Designing an antibody against a Shewanella DUF1904 protein

An isoleucine near the end of a helix sits among the helices and loops that form our site on the target, a DUF1904 domain-containing protein from Shewanella. The binder is an antibody Fv. All structures and binding effects here are predicted, not measured.

Target sequence: MPHLTIRGVSPYIAENISDSLFEQLSNICGNTRNSYTLELLASKQFTGTTPFLKFVLVEIFWFPREKPIQDAVECAIRDALTTADDSIKDIAVMFHVLDRERYYRNGKHF

Starting design: VH: QVQLQQPGAELVKPGASVKLSCKASGYTFTDSSIHWVKQRPGHGLEWIGEINPDDGSTNYNEKIQKKATLTADKSSSTAFMQLSSLTSEDSAVYYCARNSLDERFFVWGAGTTVTVSS VL: DILLTQSPAILSVSPGERVSFSCRASQSIVHIVHWYQQRTNGSPRLLIKYATMLMSGIPSRFSGSGSGTDFTLSINSVESEDIANYYCQQNYYKHTTFGSGTKLEIK

Structure prediction before any mutation:
Amino acid sequence: MPHLTIRGVSPYIAENISDSLFEQLSNICGNTRNSYTLELLASKQFTGTTPFLKFVLVEIFWFPREKPIQDAVECAIRDALTTADDSIKDIAVMFHVLDRERYYRNGKHF
Amino acid sequence: QVQLQQPGAELVKPGASVKLSCKASGYTFTDSSIHWVKQRPGHGLEWIGEINPDDGSTNYNEKIQKKATLTADKSSSTAFMQLSSLTSEDSAVYYCARNSLDERFFVWGAGTTVTVSS
Amino acid sequence: DILLTQSPAILSVSPGERVSFSCRASQSIVHIVHWYQQRTNGSPRLLIKYATMLMSGIPSRFSGSGSGTDFTLSINSVESEDIANYYCQQNYYKHTTFGSGTKLEIK
Repeated sequence: MPHLTIRGVSPYIAENISDSLFEQLSNICGNTRNSYTLELLASKQFTGTTPFLKFVLVEIFWFPREKPIQDAVECAIRDALTTADDSIKDIAVMFHVLDRERYYRNGKHF
Repeated sequence: QVQLQQPGAELVKPGASVKLSCKASGYTFTDSSIHWVKQRPGHGLEWIGEINPDDGSTNYNEKIQKKATLTADKSSSTAFMQLSSLTSEDSAVYYCARNSLDERFFVWGAGTTVTVSS
Repeated sequence: DILLTQSPAILSVSPGERVSFSCRASQSIVHIVHWYQQRTNGSPRLLIKYATMLMSGIPSRFSGSGSGTDFTLSINSVESEDIANYYCQQNYYKHTTFGSGTKLEIK
């Protein structure tokens, strides 16, 4: 059940990285790839920089255990994005920890 | 107690096939992938592949000649590895291991010693 | 595929000595490295997960360190029960890989 959202990339980029990212993240975390979802969210971006600097924002909703896993997941996401599009220079990844008792998938908890 | 039970030994002839079992107990079988590892006498550990028992999906080590076919039977909570076209280089101990979110490869089977001899 | 190179192949030490096992990855695996002990005729036993995290029930004389490409398993005072082969493993990339192993011997 890790659920990812991504803003600031094209649908092509999102589709291009999704399969390999699910495989790598499941391997890092020790779960299976069929638990993962990725949503591409449309956004209009504004930055404090002059000129504008395009950025990518990734959010992950999950049940993480330890900081080393979190750090490796951030690294894997950033590497996947920069490999798919080397023009991407600014990437933020945020982690949202879910309470198992407040999360339902198909009517059941994890 | 989480356990993976493997038969201790299999004696087979060159060119034959063998199907190795790994029976899981003490947890929900479909919640974790099962990984298979080969160890030849006097050698290190070599990853063969993995199976997700929930949907039967597999991933194999493409750097070794594909000798293995991984399957799983939910009703018996058993993972299987079929080895085909056996040669003397396939003589090894074959382990199964559970890959879990919290414990990684904490749980291993005792291994099956496969001996390929004429 | 990620190559994990373990050195030396054999460590020979006296009881009570400090010993260190080296594992080097062919490219960065961040800290997604796990260490296993395998005694003669035994299954591998997970000692340390994620480079530094000691598993429950493993003696505190064992420790792990490193990140990126260079990783170390240490035993600060070797005991006779520590005679075994030691393997590192990565699963940062798909197609998990094991190191070649280091055998620990007691003089």

HC and LC mark the binder's heavy and light chains, each numbered sequentially; residues without a chain label belong to the target. Initially, LC loops rest against I28, P68 and A72, while HC D102 and LC K49 form salt bridges with R65 and E66, respectively. Each design builds on the current lead, the best so far.

Problem: Does the variant HC S100H with LC V30L/M53Q/L54S bind more tightly than the starting design?

Solution: Yes, it is predicted to, and it becomes the current lead. LC Q53 replaces methionine's packing against E66 and P68 with a hydrogen bond to E66, plausibly suiting that charged surface. LC L30 still covers A72 and C75, HC H100 still grazes G30, and LC S54 makes no lasting contact. No single mutation can take the credit.

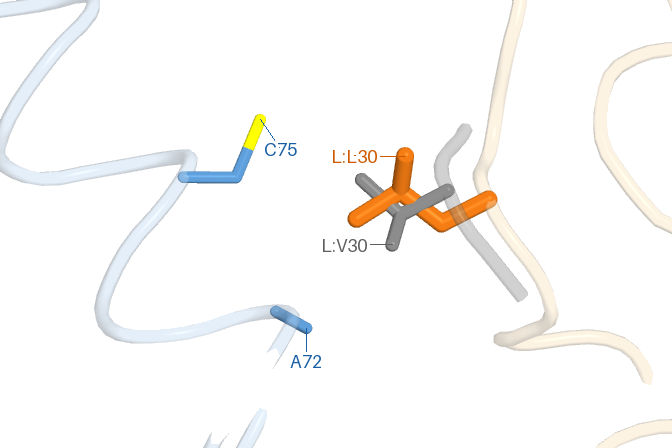
LC V30L beside A72 and C75, with the old side chain gray, the new one orange and target residues blue. Here and below, any dashes link polar atoms that lie close in one sampled model; the description keeps to bonds found in a majority of the models.

Problem: How would you describe the impact of HC N52G/D55F with LC K49T/Y50H on binding?

Solution: Strongly negative, the prediction suggests, with no reliable pose. Possible causes include removing HC N52's hydrogen bond to N34 and LC K49's positive charge opposite E66.

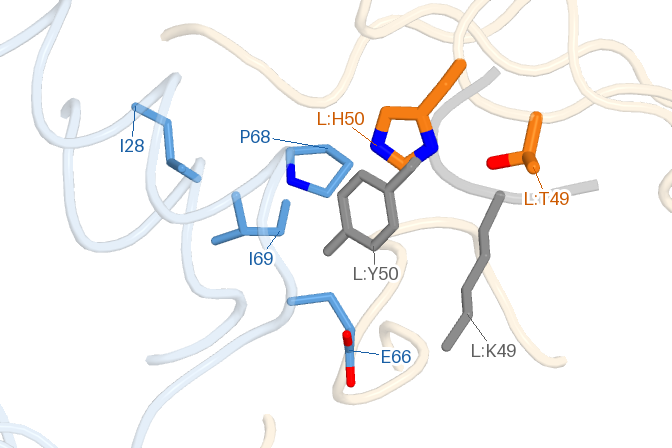
LC K49T/Y50H near I28, E66, P68 and I69.

Problem: Does HC D55S/D102T/R104Q with LC Y50H give better affinity than the current lead has?

Solution: No, poorer predicted affinity. Neutral HC T102 loses the R65 salt bridge, HC Q104 keeps arginine's bond to the I28 backbone but not to N27, and HC L101 loses its backbone bond with G30. LC H50 still lies against P68 and I69, so the cost may lie in the HC loop.

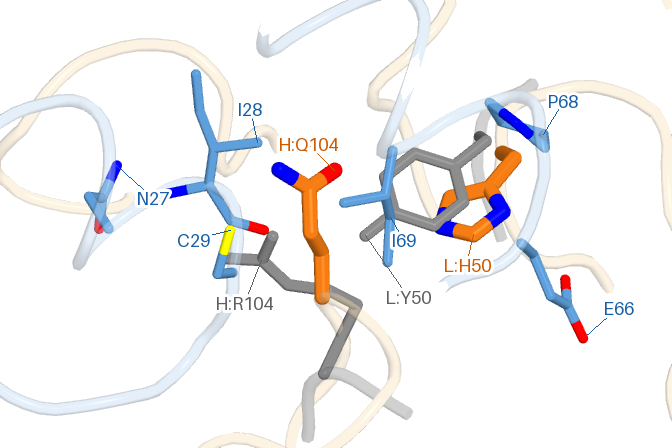
HC R104Q and LC Y50H near N27, I28, P68 and I69, with the old binder overlaid on the new pose.

Problem: Were the binder to carry HC H100T/L101S with LC Y92I, how would it fare?

Solution: Likely far worse than the current lead, and its modelled placement is uncertain. LC Y92 lays its ring against I28 and A72, a span that the shorter isoleucine may not cover, though the HC mutations beside G30 could also matter.

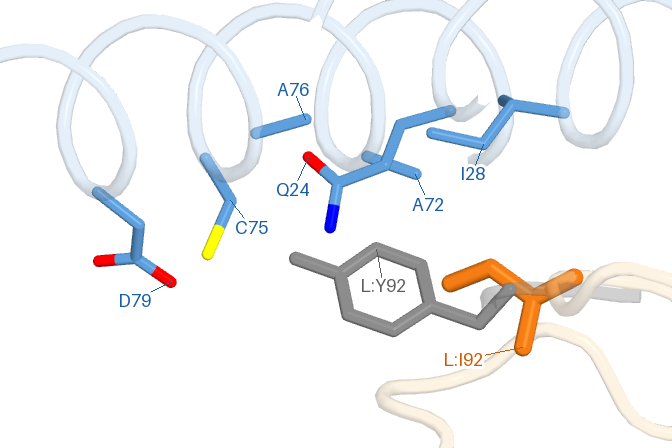
LC Y92I among Q24, I28, A72 and A76.

Problem: Does HC L101I/D102I with LC Y92H tighten binding?

Solution: No, predicted binding is much weaker, and no convincing pose emerges. Isoleucine cannot keep HC D102's salt bridge to R65, and histidine offers I28 and A72 a smaller, more polar ring. Either could contribute.

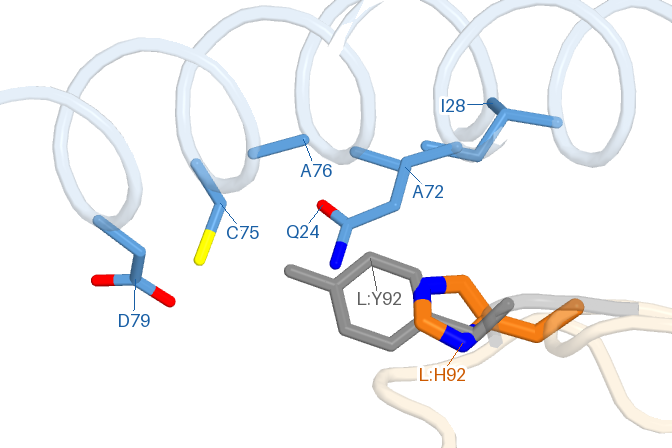
LC Y92H with Q24, I28, A72 and A76.

Problem: What impact does HC D54G/L101S/R104A with LC L30R have?

Solution: A large negative one is predicted, leaving the pose unresolved. Alanine cannot reproduce HC R104's bonds to the N27 and I28 backbone, and LC R30 puts a charge where leucine meets the nonpolar A72 and C75, probably a poor match.

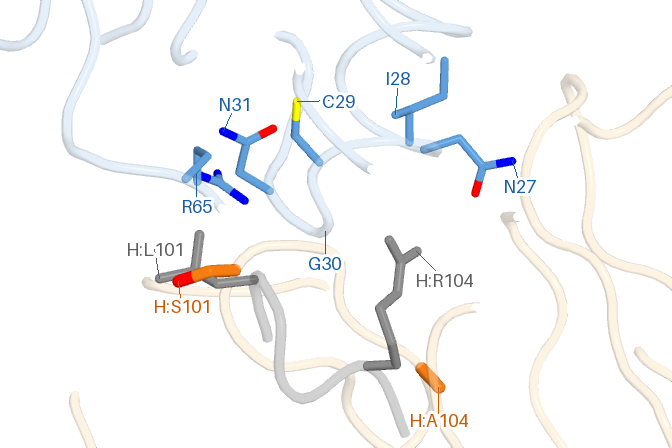
HC L101S/R104A overlaid on the earlier pose, near N27, I28, G30 and R65.

Problem: Does LC I32M give the binder better affinity?

Solution: Yes, better predicted affinity, and the mutation is kept. Methionine touches A72 as isoleucine does, while LC N91 gains a hydrogen bond to the I28 backbone. The flexible, unbranched side chain may let the neighbouring loop settle closer.

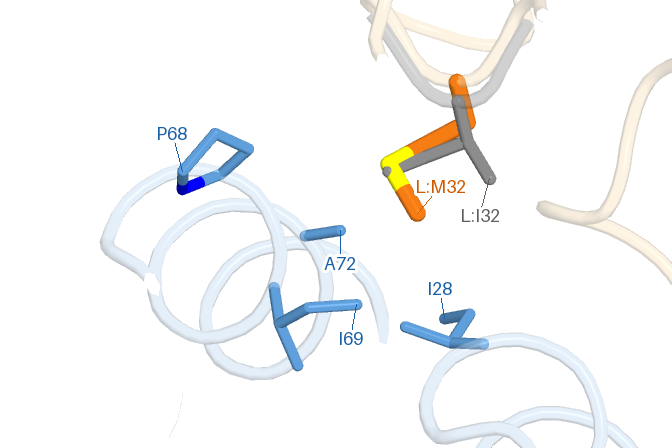
LC I32M beside I28, P68, I69 and A72.

Problem: Were the binder to carry HC N52E/N99F with LC T96M, how would it compare?

Solution: It is expected to fare worse. HC E52 adds contact with R33, and HC F99 presses against C29 and G30. However, LC M96 gives up threonine's hydrogen bond to N27, and HC D102 loses its bonds to R65 and E66. The losses apparently outweigh the gains.

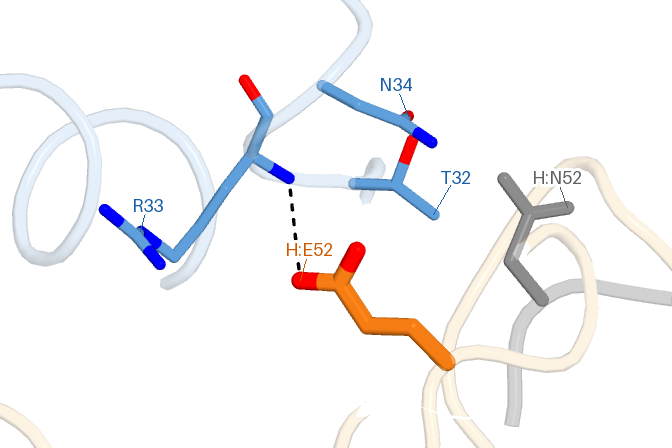
HC N52E beside T32, R33 and N34.

Problem: Does the variant HC N99L with LC Q53M/Y92V/K94Q bind more tightly?

Solution: No, far less tightly in the prediction, which yields no trustworthy pose. LC Y92 now spans I28, A72 and A76 and bonds to the A76 backbone, probably beyond valine's reach. Glutamine also removes the charge that pairs LC K94 with E23.

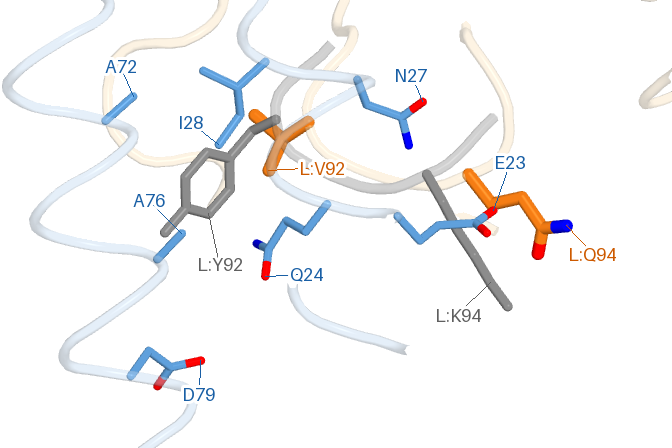
LC Y92V/K94Q near E23, I28, A72 and A76.

Problem: How would you describe the impact of HC N99D with LC H31Y/K49P/Y92Q?

Solution: Most likely very negative, with the modelled complex in doubt. The mutations replace LC H31, which bonds to the P68 backbone, and remove both LC K49's charge and LC Y92's ring. Proline may also strain the framework.

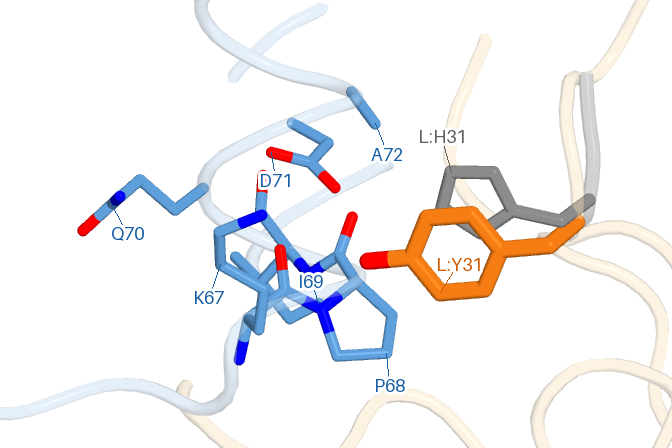
LC H31Y overlaid on the earlier pose, near P68, D71 and A72.

Problem: Does HC N99F/D102E with LC H31L improve affinity?

Solution: No, predicted affinity is much poorer, and the binder shifts. LC L31 lacks a side chain able to hydrogen-bond and leaves P68, HC E102 leaves R65 and E66, and HC F99 only brushes G30. HC R104 and LC N91 also release the I28 backbone. Which mutation drives the shift is unclear.

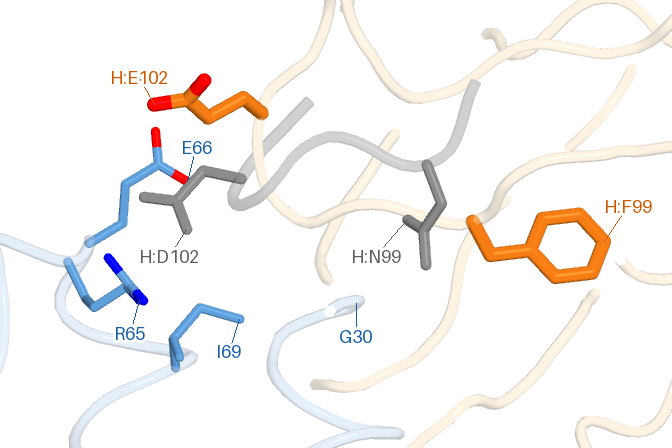
HC N99F/D102E near G30, R65, E66 and I69.

Problem: How would a binder carrying HC E50D/N99R with LC Y50F/Y92D fare?

Solution: Far worse, by prediction, and without a dependable pose. Aspartate brings charge to the nonpolar patch under LC Y92, while arginine at HC 99 may crowd G30.

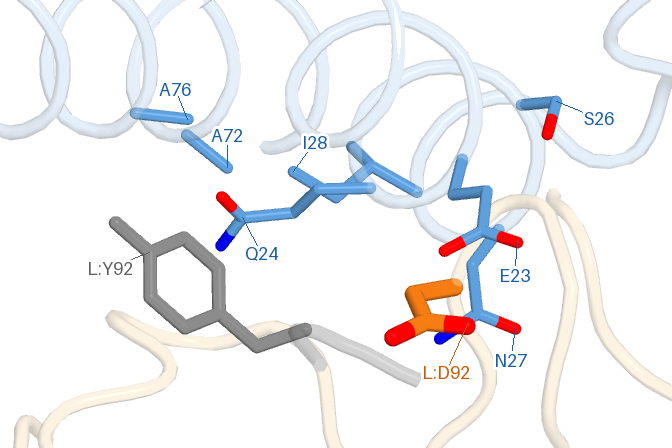
LC Y92D overlaid on the earlier pose, near Q24, I28, A72 and A76.

Problem: Does HC L101A with LC Y50D/Y92N/Y93R make binding tighter?

Solution: No, computed binding is far weaker, and the pose moves. LC N92 and LC R93 keep their backbone bonds to Q24 and N27, but LC 92 no longer covers I28, A72 and A76. LC D50 loses I69 and sits near E66, which probably repels it, and HC D102 loses its salt bridge.

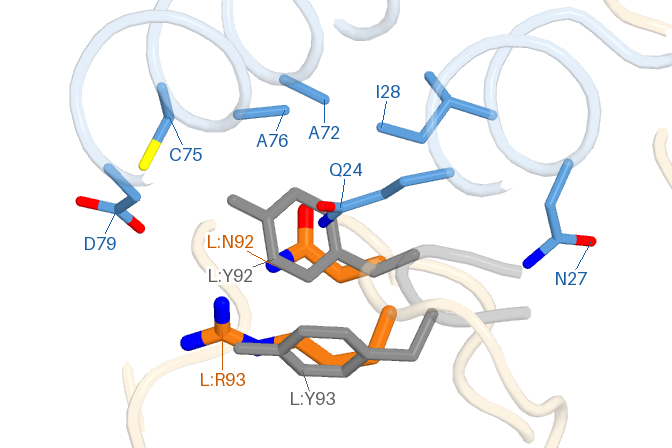
LC Y92N/Y93R near Q24, N27, I28 and A76.

Problem: What is the impact of HC H100N/D102E/F105E on binding?

Solution: Positive, the prediction suggests, making this the current lead. None of the new residues holds steady contact with the target, and the R65 salt bridge and HC R104's bond to I28 disappear. LC Y50 gains a hydrogen bond to E66, and losing HC D102's negative charge beside E66 may help, but the contacts explain this result poorly.

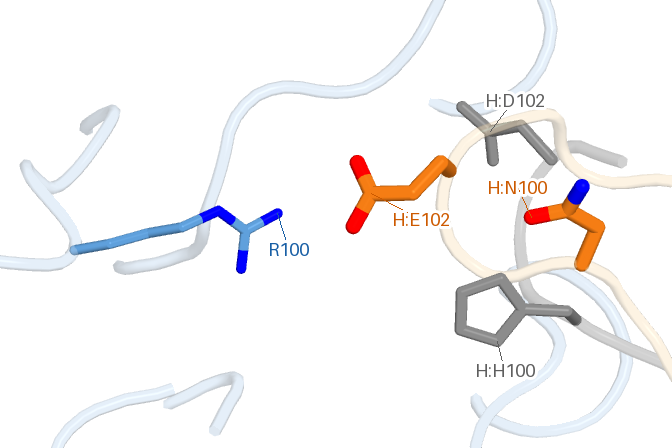
HC H100N/D102E with target R100, the old binder overlaid on the new pose.

Problem: Does HC D55N/R104H with LC Y92I/Y93N give better affinity?

Solution: No, much poorer predicted affinity, with no settled placement. HC R104 has no lasting contact to lose. Likelier causes are removing the LC tyrosine rings from Q24, I28, A72 and A76, or disturbing HC D55's hydrogen bond to N34.

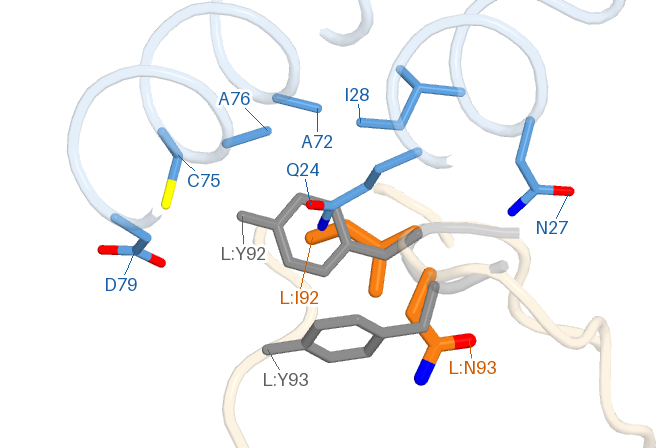
LC Y92I/Y93N beside Q24, N27, I28, A72 and A76.

Problem: Were the binder to carry LC Y92F, how would it fare?

Solution: It is expected to do worse than the current lead. Phenylalanine keeps the packing and the backbone bond to Q24, and even reaches C75, but loses the hydrogen bond to the A76 backbone. This suggests that tyrosine's hydroxyl matters in its own right.

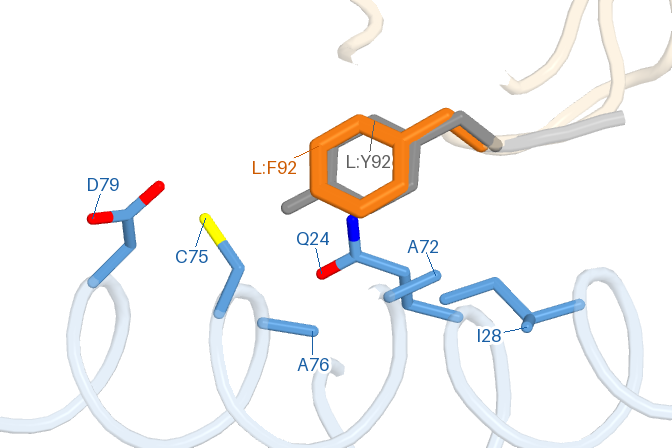
LC Y92F among Q24, I28, A72, C75 and A76.

Problem: Does the HC E102H variant bind more tightly?

Solution: No, less tightly, as modelled. Glutamate has no steady partner here, and histidine merely skims target R100. Elsewhere, HC N52 loses its bond to N34. An acid may better suit the nearby arginines, but the contacts give no clear explanation.

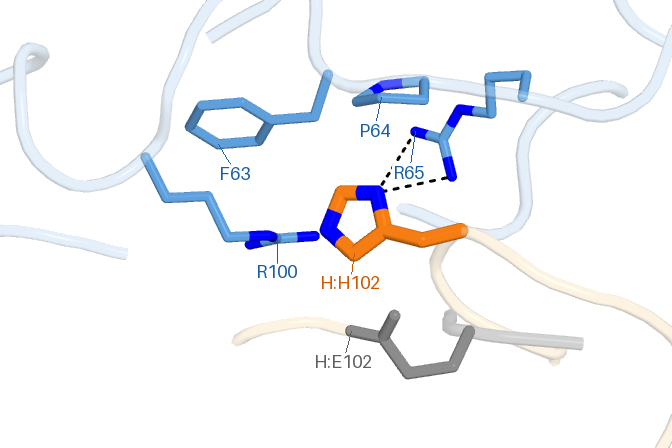
HC E102H near target F63, P64, R65 and R100.

Problem: How would you describe the impact of HC S33K/N52E/R104G with LC K94R?

Solution: Positive, by prediction, and these mutations are kept. Where serine only grazes T32, the longer HC K33 hydrogen-bonds to S26 and the N31 backbone, and its own backbone bonds with G30. HC E52 trades the N34 bond for a salt bridge and a hydrogen bond with R33. LC R94 keeps the E23 salt bridge and adds packing against N27. HC G104 removes a side chain with no steady contact, though LC Y50 loses its bond to E66. The gain may come from a fuller grip on the G30–N34 loop.

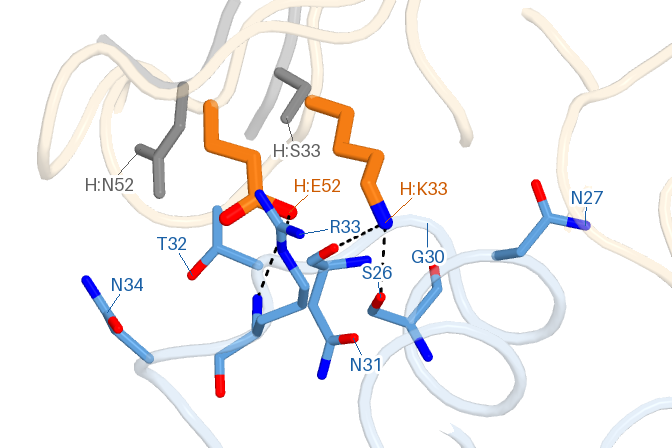
HC S33K/N52E beside S26, G30, N31, T32 and R33.

This design is the best overall, predicted to bind far better than the start, with a confidently modelled interface. It carries HC S33K/N52E/S100N/D102E/R104G/F105E and LC V30L/I32M/M53Q/L54S/K94R.

Final design: VH: QVQLQQPGAELVKPGASVKLSCKASGYTFTDSKIHWVKQRPGHGLEWIGEIEPDDGSTNYNEKIQKKATLTADKSSSTAFMQLSSLTSEDSAVYYCARNNLEEGEFVWGAGTTVTVSS VL: DILLTQSPAILSVSPGERVSFSCRASQSILHMVHWYQQRTNGSPRLLIKYATQSMSGIPSRFSGSGSGTDFTLSINSVESEDIANYYCQQNYYRHTTFGSGTKLEIK

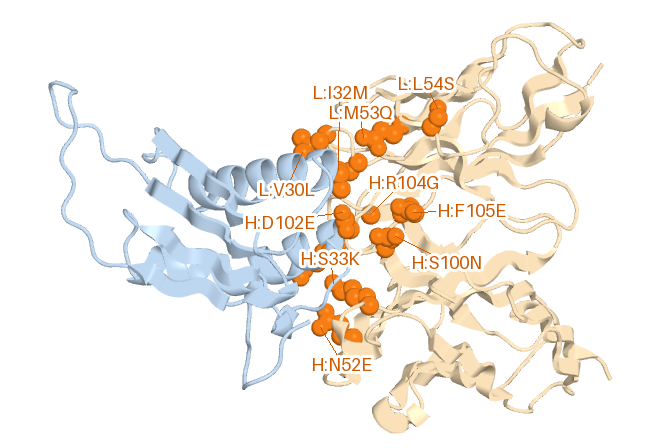
The final complex, with the target pale blue, the binder pale orange and side chains that differ from the start as orange spheres.

The predictions favor nonpolar cover for I28, A72, C75 and A76, secured by hydrogen bonds to the target's backbone. Single mutations support tyrosine at LC 92, hydroxyl included, and methionine at LC 32, with LC L30 completing the patch. They also favor glutamate over histidine at HC 102, where a salt bridge to R65 proves dispensable.

Around that patch, the favored design matches charges, with LC K49 facing E66, LC R94 facing E23 and HC E52 facing R33, and places a long hydrogen-bond donor at HC 33. It retains LC H31 and LC Y50 against P68, and the compact HC N99 beside G30. Evidence for these positions comes from combined mutations and is less certain. The predictions discourage shrinking LC 92, putting charge on the nonpolar patch, crowding HC 99, and removing LC K49's charge or adding an acid at LC 50 beside E66.